The binder covered a patch of a PqqD family protein from Thermoprotei where helices presented mostly nonpolar side chains, bordered by acidic residues and a loop bearing a lysine. The binder was an antibody Fv, made of heavy (HC) and light (LC) chain variable domains.

Target sequence: MISHDMKPLRQGEHVGMEGENYIVALSEEEAYALNPAAYYIWTLCDGVRTVNDIISKVASDLKLEVSEVESPVETIIEALFQAKLVTMGETGEEQRNIETESPDVESEEES

Starting binder: VH: QVQLVQSGAEVKKPGSSVKVSCKASGGSFSTYSYHWVRQAPGQGLEWIGRIVPLFDITNYNQKFKGRATITADKSTSTAYMELSSLRSEDTAVYYCARIAERTTGLLAYWGQGTLVTVSS VL: QIQLTQSPSSLSASVGDRVTITCSASSSIKDLYWYQQKPGKAPKAWIYYASNLASGVPSRFSGSGSGTDYTLTISSLQPEDFATYYCQQDSSSLWTFGGGTKVEIK

Predicted structure:
């Protein structure tokens, strides 16, 4: 279950298209095809926006009510996390306080 | 440069269904809201519903819930409106329209309209 | 859902007259839009956010209002202004149109 206070950070690089899908590579050997909605959400996962900020921005960007996009956005972020296409940091301060240093996040997430 | 081109006129019998298409060009498709508005002869504009294709989110005028189905095909940049259980009072010109910008409700781009005639 | 009531439903006026059309909402709305429609044509976006003229709209047109009460004014009616004008709102992801005001030139 995704907390709305978490700040997802996208992993990988957009490397091409396959039909309507965006190909995001985590490495030379690992790539995922993201549908347009998942890619849009992935681009908003900048490590600064909370999940709540992403929901609000999607609603604003698309002329939709927060209540209409909340569930779809949460579902997509969860799927991106499971595919390791995003990492889920709590506040950066909370993570830094717990660990002395762990700058790189090698996460594989699936939707 | 945004253009909306609709499918041609239809003559339908009562009780049947009609599906009108609206092909968009000249801009991005998935992130804009696409609307269906009809106008019966001599009458005003009546909003049927809309779709935001990126998430397939739809909203309908309560009057048409259960009879209207709005869909989009992102691969062809085409929106559709299907109206079932047709009656003679469904005879109208059906317009598709797109909002001016993603964050506004202004319907700035309109298709040419599709006349649907329901008669026995 | 919010209802929009336009008044009058029709009017006739002479070239040069000042014309005012009203649109009243059943509850407070955030954004109000106007459209011009000529017979046999699709509507054209005319005024957005109550008072901003769409591209190409002559400066004799103006819009005003907030909350529930909105107006469209033509300061000096011209023959090409013969049309039906519709107001529209989009609160809560539901679009609604007013019933229209038909403007006829004497």
């Amino acid at each position: 279950m995704i907390s709305h206070d978490m700040k997802p950070l996208r992993q990988g690089e957009h490397v091409g298209m396959e039909g309507e899908n965006y190909i995001v590579a985590l490495s030379e050997e690992e790539a995922y095809a993201l549908n347009p909605a998942a890619y849009y959400i992935w681009t908003l996962c900048d490590g600064v926006r909370t999940v709540n900020d992403i929901i609000s921005k999607v609603a604003s960007d698309l002329k939709l009510e927060v209540s209409e996009v909340e569930s779809p956005v949460e579902t997509i972020i969860e799927a991106l996390f499971q595919a390791k296409l995003v990492t889920m940091g709590e506040t950066g301060e909370e993570q830094r306080n717990i660990e002395t240093e762990s700058p790189d996040v090698e996460s594989e997430e699936e939707s | 440069q945004v253009q909306l081109v609709q499918s041609g006129a239809e003559v339908k019998k009562p009780g049947s269904s009609v599906k009108v298409s609206c092909k968009a060009s000249g801009g991005s498709f998935s992130t804009y809201s696409y609307h269906w508005v009809r106008q019966a002869p001599g009458q005003g504009l009546e909003w049927i519903g809309r779709i935001v294709p990126l998430f397939d989110i739809t909203n309908y005028n309560q009057k048409f819930k259960g009879r209207a189905t709005i869909t989009a095909d992102k691969s062809t940049s085409t929106a559709y409106m299907e109206l079932s259980s047709l009656r003679s009072e469904d005879t109208a010109v059906y317009y598709c329209a797109r909002i001016a910008e993603r964050t506004t409700g202004l319907l700035a781009y309109w298709g040419q309209g599709t006349l649907v005639t329901v008669s026995s | 859902q919010i209802q929009l009531t336009q008044s009058p439903s029709s009017l006739s006026a002479s070239v040069g007259d000042r014309v005012t059309i009203t649109c009243s909402a059943s509850s407070s709305i955030k954004d109000l839009y106007w459209y011009q429609q000529k017979p046999g044509k699709a509507p054209k976006a005319w005024i957005y956010y109550a008072s901003n003229l769409a591209s190409g709209v002559p400066s004799r047109f103006s819009g005003s209002g907030s909350g529930t009460d909105y107006t469209l004014t033509i300061s000096s009616l011209q023959p090409e202004d013969f049309a039906t004008y519709y107001c529209q709102q989009d609160s809560s992801s539901l679009w609604t149109f007013g019933g229209g005001t038909k403007v006829e030139i004497k």

All structures and binding outcomes described here were computed, not measured. Residues are numbered sequentially along each chain, and those without an HC or LC label belong to the target. The starting design served as the first lead.

## Candidate 1: HC Arg50Asp and LC Ser93Gln

HC Arg50 had hydrogen-bonded to the backbone of Lys63, and LC Ser93 to Glu68. With aspartate and glutamine in their places, the model expected binding to fall steeply. No reliable pose emerged. Aspartate's inability to donate arginine's hydrogen bond may have mattered, but the two effects could not be separated.

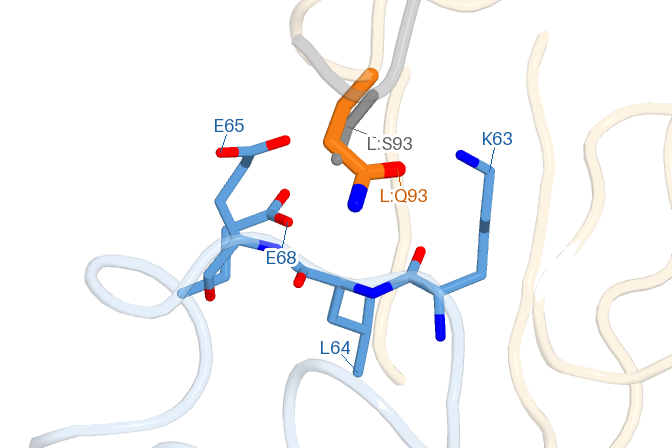
LC Ser93Gln is overlaid on the earlier pose near Lys63, Leu64, Glu65 and Glu68, with the old side chain gray, the new one orange and target residues blue. Each close-up shows one of several predicted models, with close polar atoms joined by dashes; the text follows the consensus of the predictions, so the two can differ.

## Candidate 2: HC Leu54Tyr

HC Leu54 had rested against Pro36, Ala37, Tyr40 and Leu62. The tyrosine variant showed a large loss of predicted affinity and could not be placed with confidence. A longer, rigid ring with a polar tip probably fitted this nonpolar spot poorly.

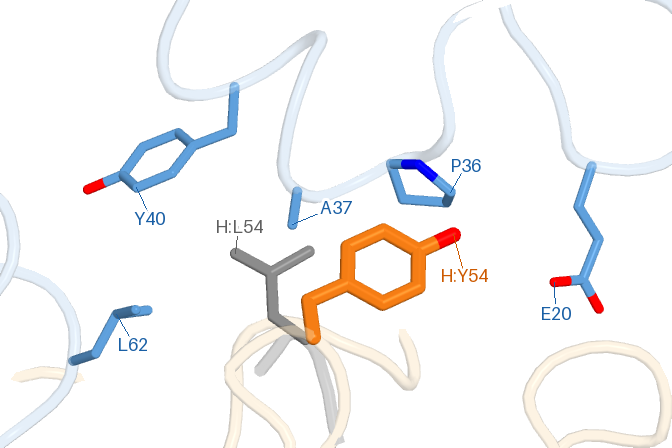
HC Leu54Tyr is overlaid on the earlier pose beside Pro36, Ala37, Tyr40 and Leu62.

## Candidate 3: HC Arg102Asn and LC Asp90Lys

HC Arg102 had hydrogen-bonded to the Asp61 backbone, while LC Asp90 formed a salt bridge with Lys63. Predicted binding was greatly weakened relative to the current lead. The binder shifted, with HC Asn102 grazing Lys63 and LC Lys90 pairing with Glu65. Other contacts formed, but HC Arg50 lost its backbone bond and HC Ile57 left Leu64 and Glu68. Reversing the charge beside Lys63 plausibly contributed, although neither change was tested alone.

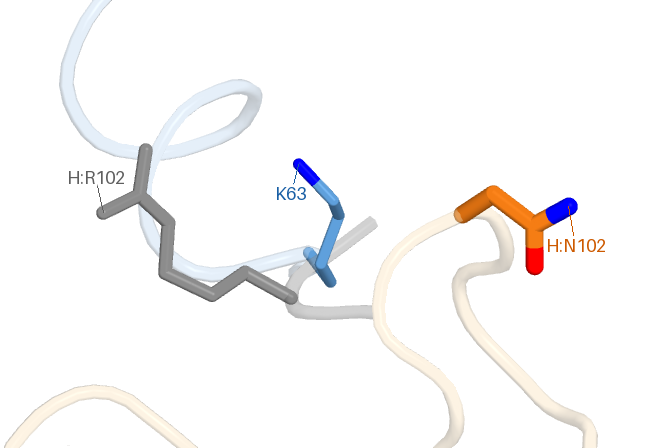
HC Arg102Asn is shown near Lys63, with the old binder laid onto the new pose.

## Candidate 4: HC Val52Ile and HC Arg102His

These changes enlarged HC Val52, which touched Leu64, and replaced the arginine bonded to the Asp61 backbone. Per the model, binding moved sharply downward. Without a dependable pose, the cause remained unclear.

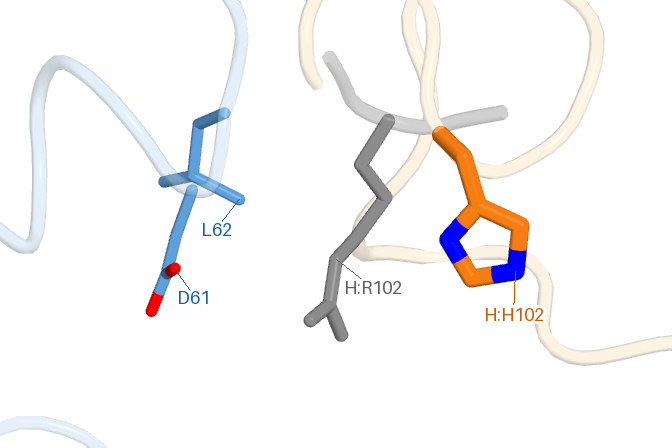
HC Arg102His is overlaid on the earlier pose beside Asp61 and Leu62.

## Candidate 5: LC Ser93Ile

Isoleucine replaced the LC serine that hydrogen-bonded to Glu68. Predicted affinity went down steeply, and the binder's placement became uncertain. Losing the hydroxyl, adding branched bulk beside the target's loop, or both could have been responsible.

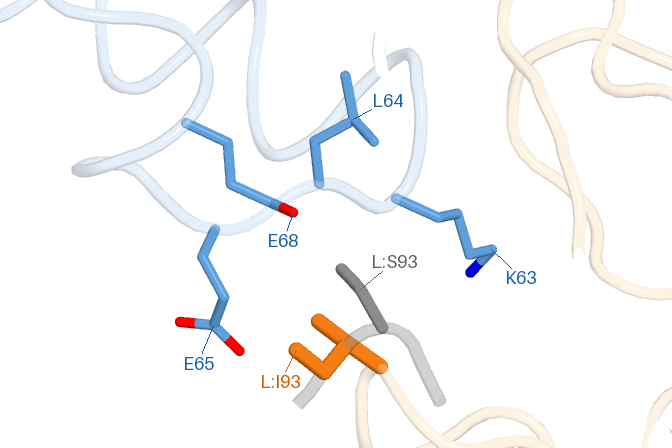
LC Ser93Ile is shown with Lys63, Leu64, Glu65 and Glu68.

## Candidate 6: HC Val52Trp and LC Trp95Asp

HC Val52 had lain against Leu64, and LC Trp95 against Lys63. With both changes made, binding was expected to be far poorer. No convincing complex was predicted. Tryptophan may have crowded a site suited to valine, while aspartate offered little surface for the lysine's hydrocarbon stem.

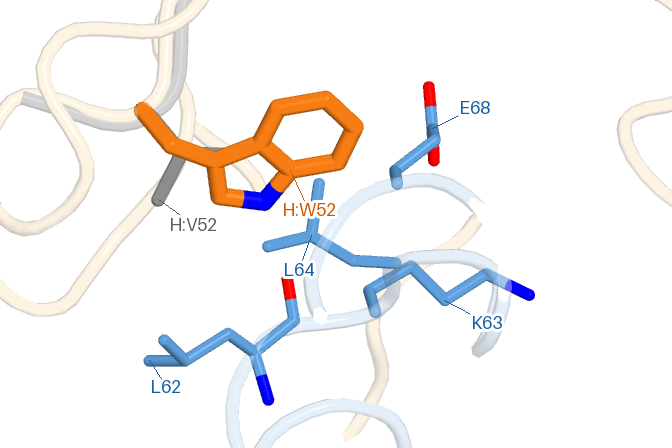
HC Val52Trp is overlaid on the earlier pose near Leu62, Lys63, Leu64 and Glu68.

## Candidate 7: LC Trp95Phe

This change reduced the size of the aromatic side chain lying against Lys63. The model expected binding to fall. LC Phe95 made no lasting target contact, and HC Arg50 traded its Lys63 backbone bond for a salt bridge with Glu68. LC Asp31 paired with Lys63, but the new charge pairs apparently did not compensate.

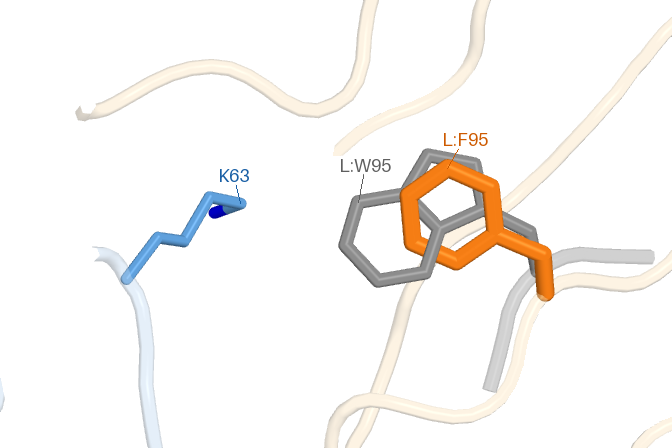
LC Trp95Phe is shown beside Lys63.

## Candidate 8: HC Arg102Phe

Phenylalanine replaced the HC arginine that hydrogen-bonded to the Asp61 backbone. The variant gained predicted affinity and became the current lead. In a shifted pose, the ring settled against Tyr40 and Leu62. HC Ser30 gained a hydrogen bond to Glu20, and HC Arg50 bonded to the Leu62 backbone while leaning on Lys63. Covering nonpolar surface, together with these adjustments, seemed worth more than the original polar contact.

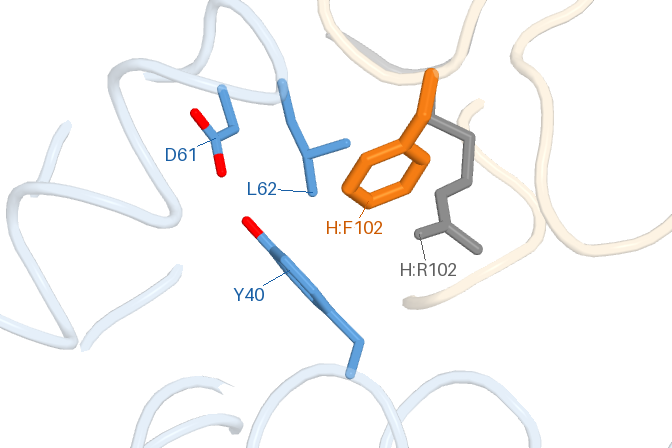
HC Arg102Phe is shown with Tyr40, Asp61 and Leu62, with the old binder laid onto the new pose.

## Candidate 9: LC Ser93Phe

In the current lead, LC Ser93 only brushed Lys63, Glu65 and Glu68. With phenylalanine there, modelled binding was much weakened. The ring pressed against Lys63, Leu64 and Glu65, but HC Arg50 lost its packing with Lys63, and HC Phe55 with Tyr40. Alongside the other replacements of this serine, the result suggested that bulk here disturbed the wider interface.

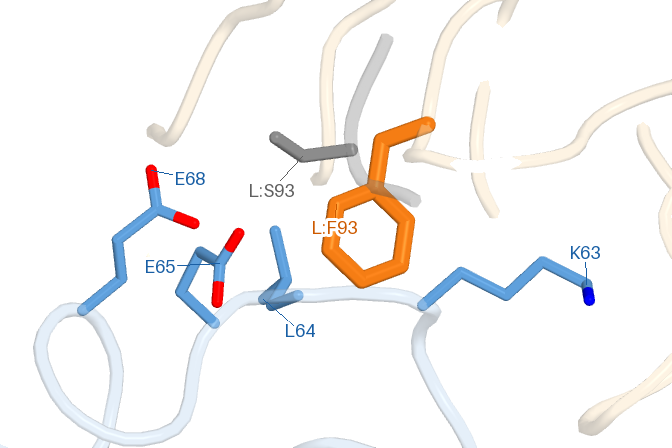
LC Ser93Phe is shown with Lys63, Leu64, Glu65 and Glu68.

## Candidate 10: HC Phe55Tyr

This change added a hydroxyl to a ring nestled among Ala37, Tyr40, Val58, Leu62, Pro72 and Ile76. Per the model, binding moved far below that of the current lead. The tyrosine no longer reached Tyr40 or Val58, and HC Leu54 also lost Tyr40. The hydrophobic pocket probably accommodated the hydroxyl poorly, since burying a polar group costs it its bonds to water.

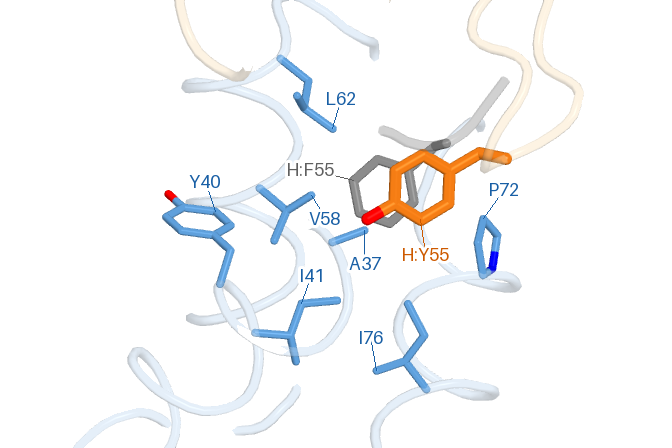
HC Phe55Tyr is shown among Ala37, Tyr40, Ile41, Val58, Leu62, Pro72 and Ile76.

## Candidate 11: HC Pro53Leu and LC Trp95Phe

HC Pro53 had made no consistent target contact, whereas LC Trp95 lay against Lys63. Predicted affinity went up, and both changes joined HC Arg102Phe in the current lead. HC Leu53 likewise lacked a steady contact, and LC Phe95 only skimmed Lys63. Elsewhere, HC Ser28 and the HC Ser30 backbone gained hydrogen bonds to Glu20, and HC Leu54 met Leu62. Removing proline may have let its loop settle differently. However, LC Trp95Phe had been tested alone only in an earlier lead, so neither change could take sole credit.

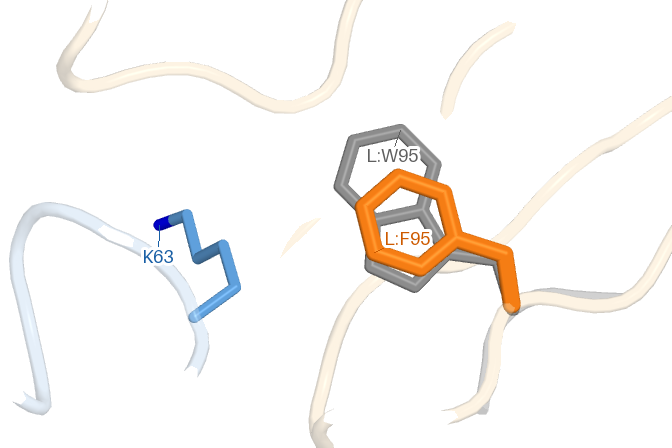
LC Trp95Phe is shown next to Lys63.

## Candidate 12: HC Arg50Ile

HC Arg50 had hydrogen-bonded to the backbones of Leu62 and Lys63. With isoleucine substituted, binding was expected to be much poorer. The new residue held no stable contact, and the HC Ser30 backbone lost its bond to Glu20. The position appeared to need arginine's reach and hydrogen-bond donors, which aspartate had also lacked.

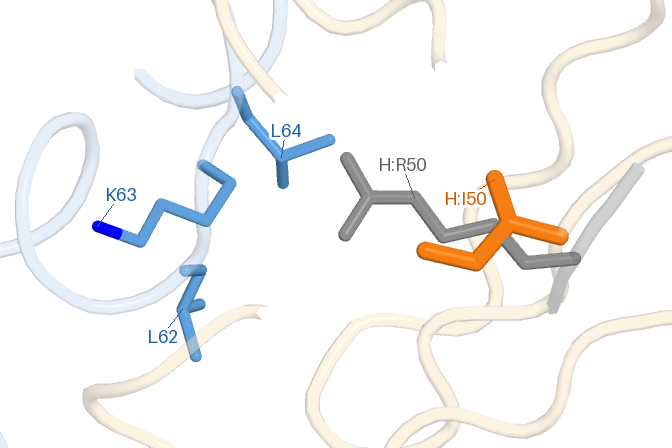
HC Arg50Ile is shown with Leu62, Lys63 and Leu64.

## Candidate 13: HC Thr103Ser

This change removed a methyl group from a residue resting on Asp61. The model expected binding to hold roughly level, and the current lead was retained. Serine still touched Asp61, as HC Phe102 now did too, suggesting that the methyl was dispensable.

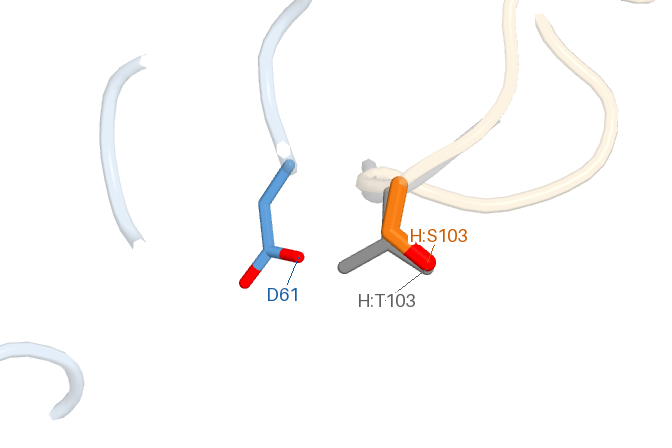
HC Thr103Ser is shown beside Asp61.

## Candidate 14: HC Asn59Tyr

HC Asn59 had hydrogen-bonded to Glu68. The tyrosine variant was near parity in predicted affinity and was not carried forward. Its ring lay across Leu64, Glu65 and Glu68, with a hydrogen bond to the Glu65 backbone, while LC Ser93 switched from Glu68 to Glu65. HC Phe55 lost Ile76, and LC Asp31 lost its salt bridge with Lys63. Gains and losses seemingly cancelled.

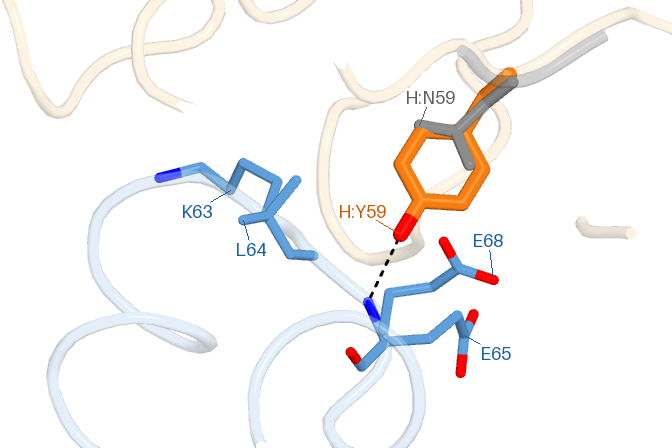
HC Asn59Tyr is shown with Lys63, Leu64, Glu65 and Glu68.

## Candidate 15: HC Val52Leu and LC Asp31Ile

HC Val52 had contacted Leu64, and LC Asp31 had formed a salt bridge with Lys63. Predicted binding was weakened relative to the current lead. HC Leu52 met Leu62 instead, LC Ser93 picked up Leu64, and LC Ile31 scarcely reached Lys63. The lost charge pair was a plausible cause, though the altered packing could also have contributed.

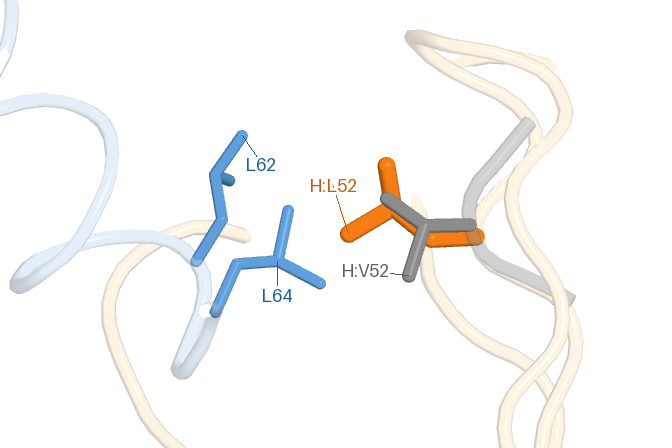
HC Val52Leu is shown with Leu62 and Leu64.

## Candidate 16: HC Glu101His and HC Phe102Lys

HC Glu101 had no persistent target contact, while HC Phe102 covered Tyr40 and Leu62. Per the model, binding moved neither clearly up nor down, and the changes were not kept. HC His101 also found no steady partner, and HC Lys102 lay against Tyr40 and Leu62. Lysine's hydrocarbon stem may have stood in for the ring, at least in this pairing.

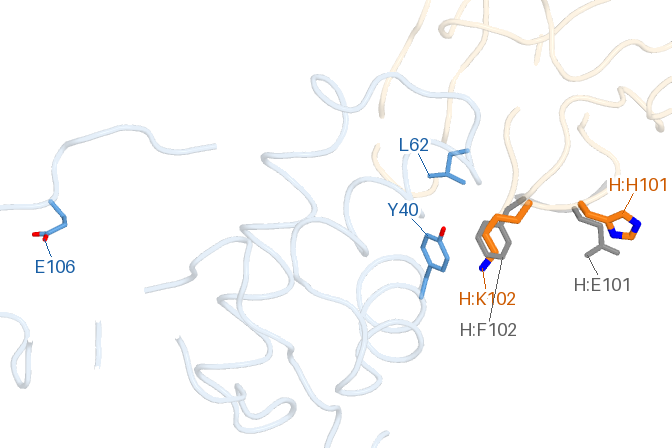
HC Phe102Lys and HC Glu101His are shown with Tyr40, Leu62 and Glu106.

## The design and its interface

The best design overall was candidate 11, carrying HC Pro53Leu, HC Arg102Phe and LC Trp95Phe. Its predicted binding was far better than that of the starting design, and its interface was modelled with confidence.

Final binder: VH: QVQLVQSGAEVKKPGSSVKVSCKASGGSFSTYSYHWVRQAPGQGLEWIGRIVLLFDITNYNQKFKGRATITADKSTSTAYMELSSLRSEDTAVYYCARIAEFTTGLLAYWGQGTLVTVSS VL: QIQLTQSPSSLSASVGDRVTITCSASSSIKDLYWYQQKPGKAPKAWIYYASNLASGVPSRFSGSGSGTDYTLTISSLQPEDFATYYCQQDSSSLFTFGGGTKVEIK

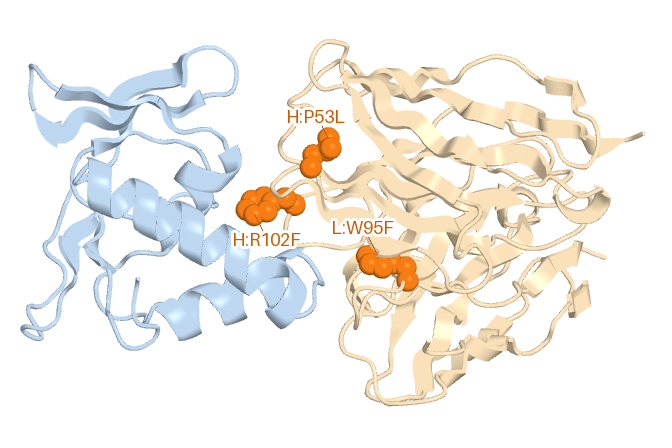
The final complex is shown with the target pale blue, the binder pale orange and the side chains that differ from the start as orange spheres.

The predictions favored a nonpolar core on the target's helices: HC Phe55 among Ala37, Ile41, Val58, Leu62, Pro72 and Ile76, with HC Leu54 alongside. At HC position 102, they favored packing against Tyr40 and Leu62, supplied by phenylalanine or, in one paired change, comparably by lysine. HC Val52 and HC Ile57 covered Leu64.

Around this core, the favored design matched polar partners: HC Arg50 with the Leu62 and Lys63 backbones, LC Asp31 and LC Asp90 with Lys63, HC Asn59 and LC Ser93 with Glu68, and HC residues 28 to 30 with Glu20. HC Thr103Ser and HC Asn59Tyr were tolerated, while HC Leu53 and LC Phe95 were supported only as a pair.

The predictions argued against tyrosine at HC position 54 or 55, against giving up HC Arg50, and against bulk at LC position 93. With less certainty, because the changes came in pairs, they also disfavored enlarging HC Val52 or removing the binder's acidic side chains beside Lys63.